Researcher: The target is a chaperonin, with this sequence: MTENTNNDSSVQVDEKMIIDDIQKALKFEFTRDILIKPLPVEYVEKEITEPVATGKKDKDGVDKYDTKTEVKKVPTTFRKGIVLAIPSGYEWQDKNNHPEVGDTIAFPAKAAAYFDLFKDSQLVNPYNVVAFIKKSKA

The starting design is an 82-residue minibinder: SNFNLRAKKPKIKAFGKSAVQDPERAVELAKELLREAAEASGSPDSPEVQRFKSFLLRILEALELKISDEALERFAEVIRNN

Where do they meet?

Modeller: Binder helices 1 and 3 cover a target helix whose hydrophobic Ile18, Ile19, Ile22 and Leu26 are bordered by acidic Asp14, Glu15 and Asp21. All structures and binding effects here are computed predictions, not experimental measurements.

Researcher: What do the binder replacements Arg58→His and Lys66→Gln do?

Modeller: This mutant scores above the start and becomes the parent, the design that further replacements build on. In helix 3, position 58 loses its salt bridge to target Glu15, and position 66 moves from target Leu26 to Phe118. Binder Glu64 and Ile67 gain backbone hydrogen bonds to target Lys119, which may outweigh the lost bridge.

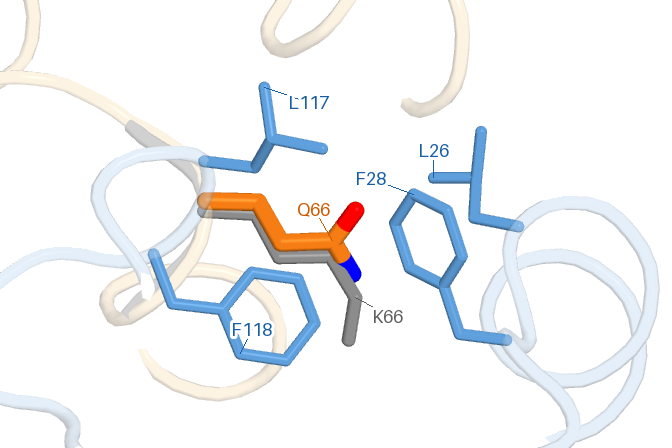
Lys66→Gln, with the old side chain gray, the new one orange, and target Leu26, Phe28, Leu117 and Phe118 blue. In every panel, a dashed line is a polar contact in that particular model; only those that persist from model to model count as bonds in the text.

Researcher: And Ile59→Phe with Glu64→Val?

Modeller: Predicted affinity decreases sharply, and no reliable pose emerges. In the parent's helix 3, Ile59 rests against target Ile19 and Ile22, where a ring may be too bulky. Valine, a poor helix former, could also disturb the backbone bond to target Lys119.

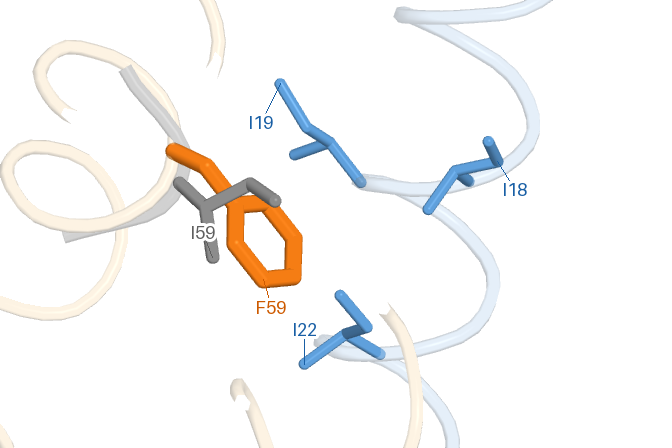
Ile59→Phe beside target Ile18, Ile19 and Ile22.

Researcher: What about Phe55→Leu and Ser68→Gln?

Modeller: The calculation strongly disfavors them and cannot place the binder with confidence. Phe55 in helix 3 covers target Glu15, Ile18 and Ile19, while loop residue Ser68 only grazes target Lys119. Losing the broad ring seems the likelier cause.

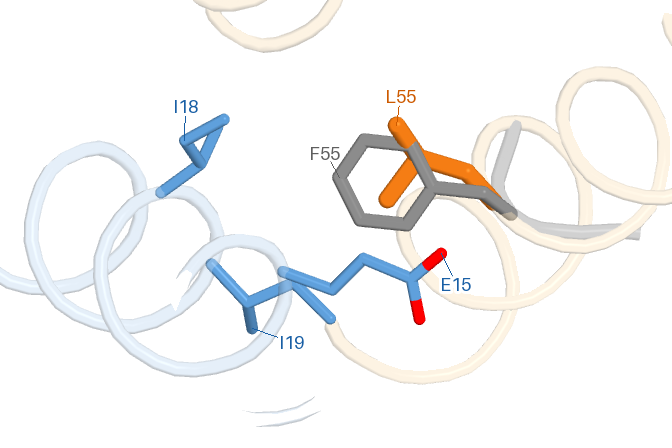
Phe55→Leu beside target Glu15, Ile18 and Ile19.

Researcher: How do Lys17→Ile and His58→Glu fare?

Modeller: Predicted affinity increases, and both carry forward. In helix 1, Ile17 packs against target Ala25 and Leu26, which lysine hardly reaches. Glu58 makes firmer contact with target Ile19, and binder Leu5 gains target Glu15. The added packing plausibly offsets having Glu58 near that same acidic residue.

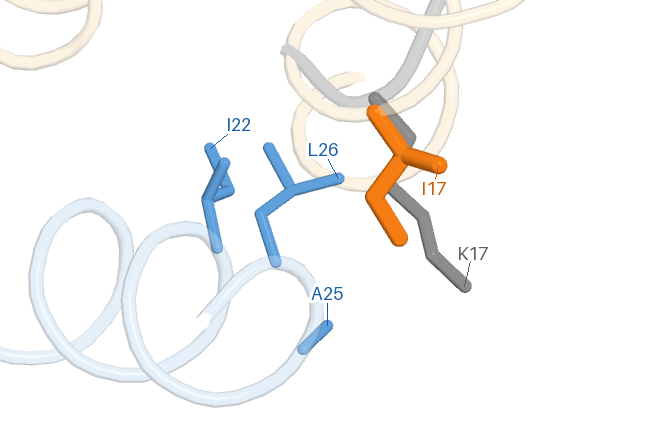
Lys17→Ile beside target Ile22, Ala25 and Leu26.

Researcher: Phe55→Tyr with Asp69→Glu?

Modeller: That scores below the parent. Tyr55 hydrogen-bonds to the backbone of target Glu15 but gives up target Ile18. In helix 4, Glu69 loses aspartate's salt bridge to target Lys119. Either loss could matter, conservative as both replacements look.

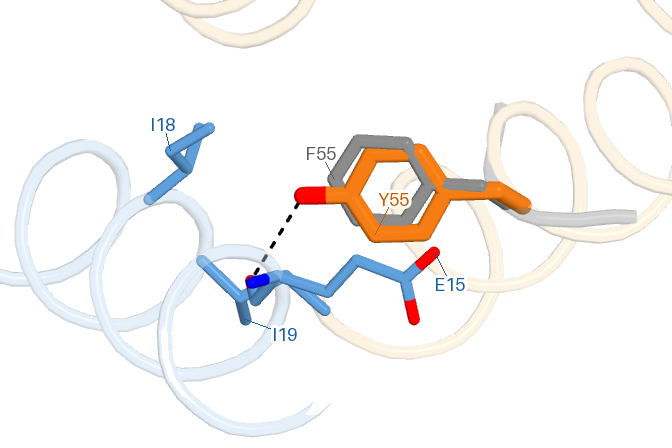
Phe55→Tyr beside target Glu15, Ile18 and Ile19.

Researcher: What happens with Pro47→Glu and Asp69→Phe?

Modeller: The pair is disfavored by the calculation. Position 47 in helix 3 has no lasting target contact either way. Phe69 cannot form the salt bridge to target Lys119, and binder Leu65 and Gln66 lose their contacts in the target's Phe118–Lys119 stretch. Asp69 may help anchor this segment.

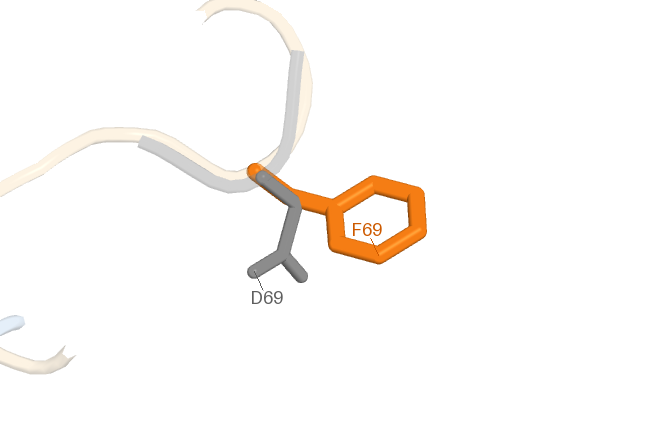
Asp69→Phe, with no target residue near enough to draw.

Researcher: And Gly16→Trp with Glu64→Leu?

Modeller: This mutant scores far below the parent, with no dependable pose. Gly16 in helix 1 lies just at target Ile22 and Leu26, so tryptophan may not fit. Glu64, whose backbone bonds to target Lys119, changes too and could share the blame.

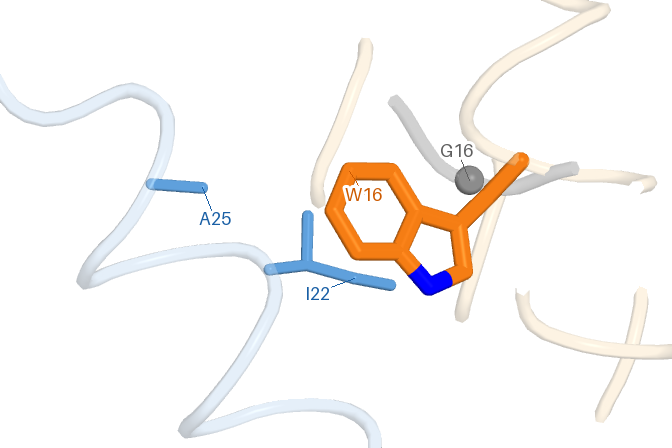
Gly16→Trp beside target Ile22 and Ala25.

Researcher: What of Arg6→Ala and Glu64→Arg?

Modeller: Predicted affinity decreases steeply, leaving the pose uncertain. Alanine removes helix 1's salt bridge to target Asp14, while Arg64 puts a positive charge where the parent meets target Lys119. Either could be responsible.

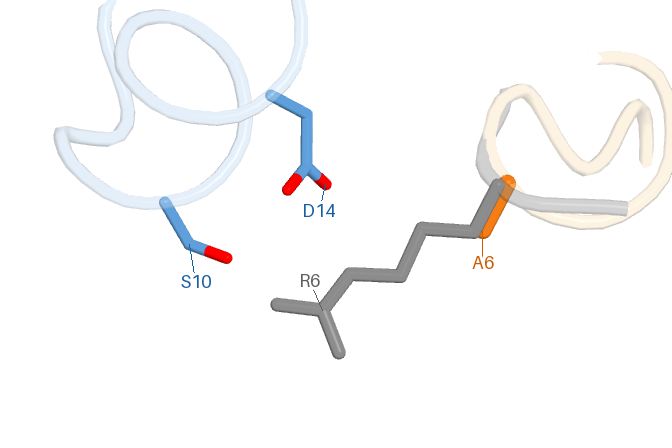
Arg6→Ala beside target Ser10 and Asp14.

Researcher: Lys9→Arg with Ala30→Ile?

Modeller: They score about level with the parent, which stays. Arg9 in helix 1 does what lysine does, lying against target Ile18 and pairing with Asp21. Position 30 in helix 2 stays off the interface.

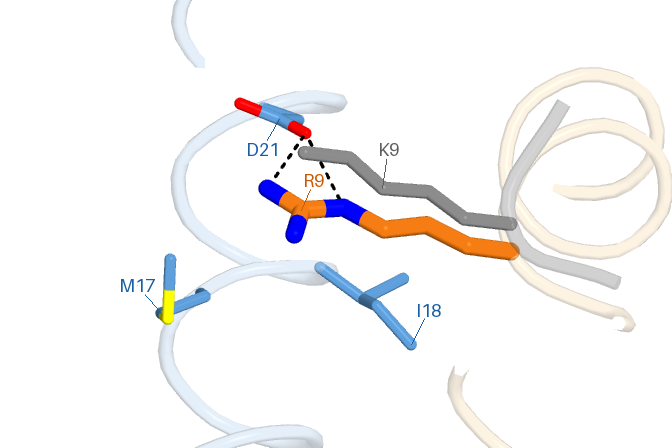
Lys9→Arg beside target Met17, Ile18 and Asp21.

Researcher: How about Gly16→Tyr and Phe55→Tyr?

Modeller: The calculation heavily disfavors this mutant and finds no trustworthy pose. Tyr55 still allows a pose when paired with Glu69, so suspicion falls on Tyr16, another large ring where glycine sits close to target Ile22 and Leu26.

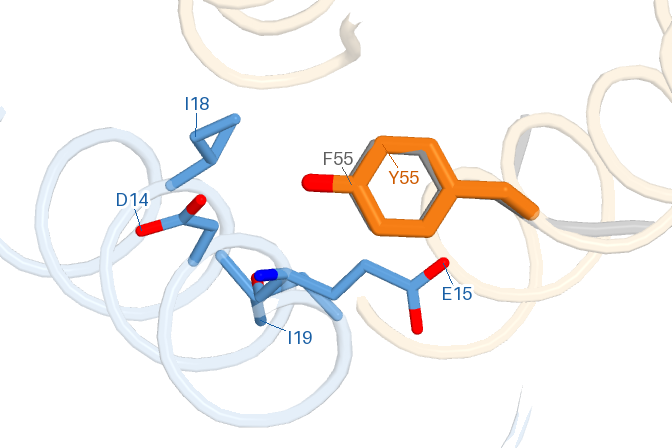
Phe55→Tyr beside target Asp14, Glu15, Ile18 and Ile19.

Researcher: And Ile17→Tyr with Gln66→Met?

Modeller: Predicted affinity decreases. Tyr17 keeps target Ala25 and Leu26 and adds Ile22, while Met66 keeps target Phe118 and adds Leu26. Binder Lys13 also gains a salt bridge to target Asp21. These added contacts do not explain the decline.

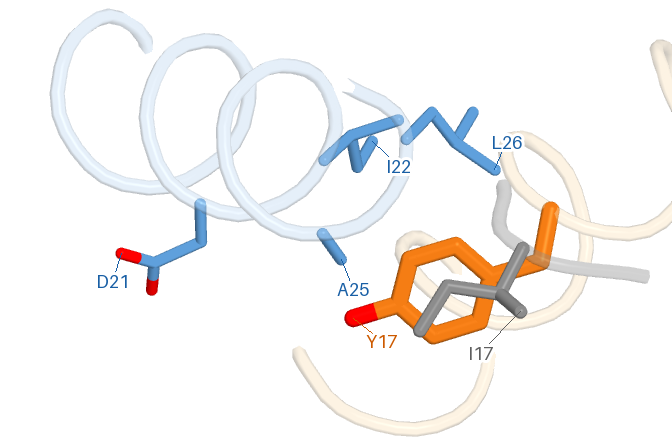
Ile17→Tyr beside target Asp21, Ile22, Ala25 and Leu26.

Researcher: What do Lys9→Arg and Lys13→Ile give?

Modeller: The mutant scores far above the parent and takes its place. In helix 1, Ile13 keeps lysine's contacts with target Asp21 and Ile22 and adds Ile18 and Leu84, while Arg9 adds target Met17. The pose shifts: binder Pro10 meets target Lys37 and Ile82, and binder Ala14 meets target Val101. In exchange, binder Leu5 leaves target Asp14 and Glu15, and binder Ala62 loses its hydrogen bond to target Gln23. Since Arg9 changes little alongside Ile30, the likely driver is Ile13, a nonpolar side chain bridging the target's helix and strand.

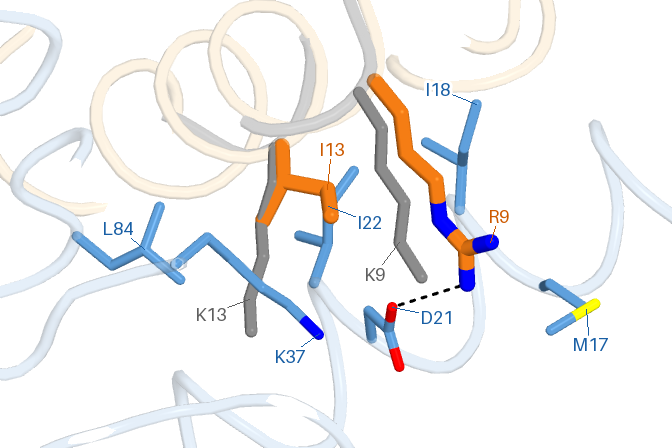
Lys13→Ile and Lys9→Arg beside target Met17, Ile18, Asp21, Ile22, Lys37 and Leu84.

Researcher: Arg6→Glu with Ile59→Val?

Modeller: Predicted affinity is essentially unchanged, so neither is kept. Glu6 loses the salt bridge to target Asp14, and Val59 switches from target Ile22 to Ile19. New contacts, including a hydrogen bond from binder Gln66 to target Gln23, may compensate. The Arg6 bridge looks dispensable in this pose.

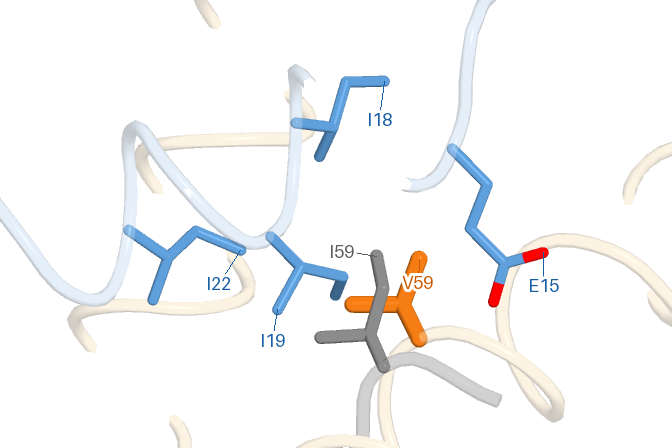
Ile59→Val beside target Glu15, Ile18, Ile19 and Ile22.

Researcher: What about Arg25→Lys and Leu63→Val?

Modeller: They score far below the parent. In helix 2, Lys25 trades arginine's salt bridge with target Asp103 for one with Glu100 and approaches the like charge of target Lys135. In helix 3, the shorter Val63 leaves target Ile22 for Leu26. Binder Ala14 also loses target Val101. Either replacement might account for the drop.

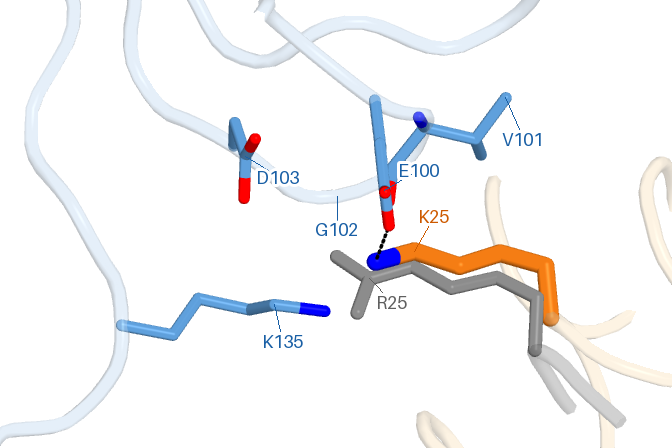
Arg25→Lys beside target Glu100, Val101, Asp103 and Lys135.

Researcher: And Arg9→Leu with Ala14→Trp?

Modeller: These are strongly disfavored by the calculation, and the binder's placement is unresolved. Leucine cannot pair with target Asp21 as Arg9 does, and tryptophan may overfill the spot where Ala14 in helix 1 meets target Val101.

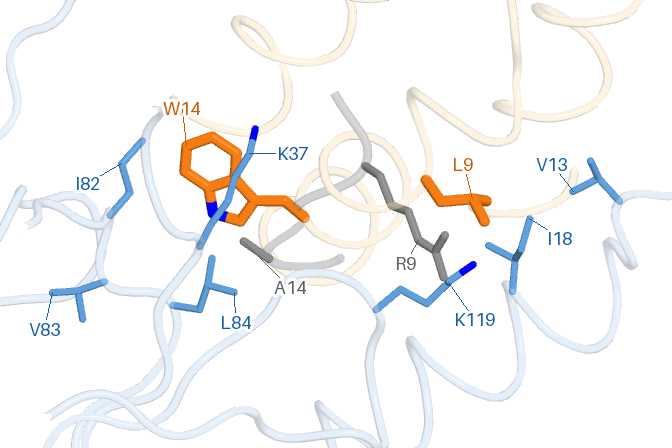
Ala14→Trp and Arg9→Leu with target Ile18, Lys37, Ile82, Val83 and Leu84.

Researcher: How do Arg9→Lys and Lys11→Leu compare?

Modeller: The calculation has no clear preference, and the parent stays. Lys9 retains target Ile18 and Asp21 but loses Met17. Leu11 in helix 1 settles against target Gly102 and Lys135, where lysine makes little contact. Binder Ala14 and Arg25 lose some packing, so gains and losses may cancel.

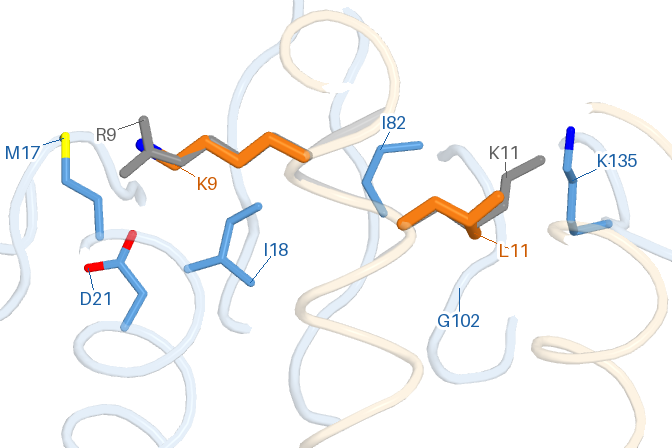
Arg9→Lys and Lys11→Leu with target Met17, Ile18, Asp21, Gly102 and Lys135.

Researcher: Leu5→Ile with Leu29→Ile?

Modeller: This mutant scores about the same and is not kept. Ile5 in helix 1 only brushes target Ile18, and Ile29 in helix 2 loosens its contact with target Gly102. Helix 3 both gains and loses packing. Neither leucine's exact shape appears critical.

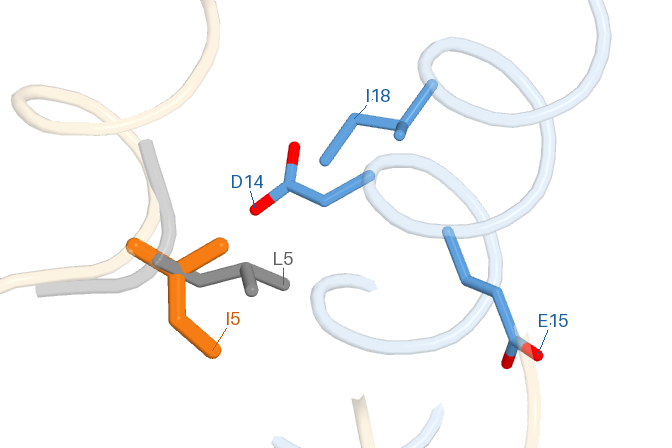
Leu5→Ile beside target Asp14, Glu15 and Ile18.

Researcher: Which design is best overall?

Modeller: The one carrying Lys9→Arg, Lys13→Ile, Lys17→Ile, Arg58→Glu and Lys66→Gln. It scores far above the start, with a confidently predicted interface. Its sequence is: SNFNLRAKRPKIIAFGISAVQDPERAVELAKELLREAAEASGSPDSPEVQRFKSFLLEILEALELQISDEALERFAEVIRNN

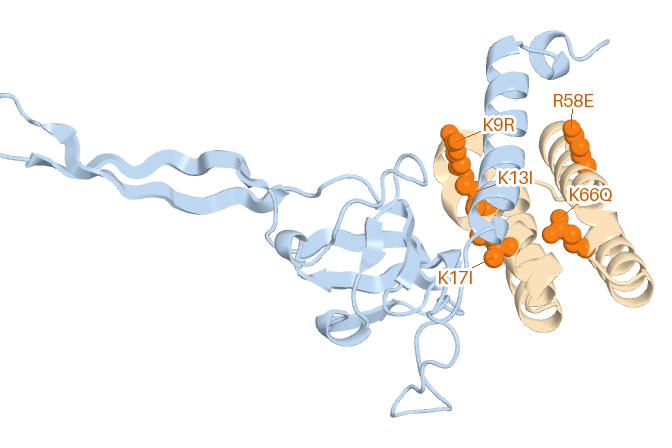
The final complex, with the target pale blue, the binder pale orange and side chains that differ from the start as orange spheres.

Researcher: What does this target want from a binder?

Modeller: The predictions favor hydrophobic cover for the target helix, extending onto the neighboring strand. Binder Ile13 and Ile17 link that helix to target Leu84, Phe55 spans target Ile18 and Ile19, and binder Ile59 and Leu63 meet target Ile22. Around this core, they favor arginine or lysine at binder position 9 for target Asp21, and probably arginine at 25 for target Asp103. Binder positions 5, 6, 11 and 29 appear more tolerant.

The calculation disfavors mutants with large rings at binder positions 14, 16, 17 or 59, and those replacing Phe55, Leu63, Glu64 or Asp69. Because the replacements come in pairs, each of these preferences remains an inference.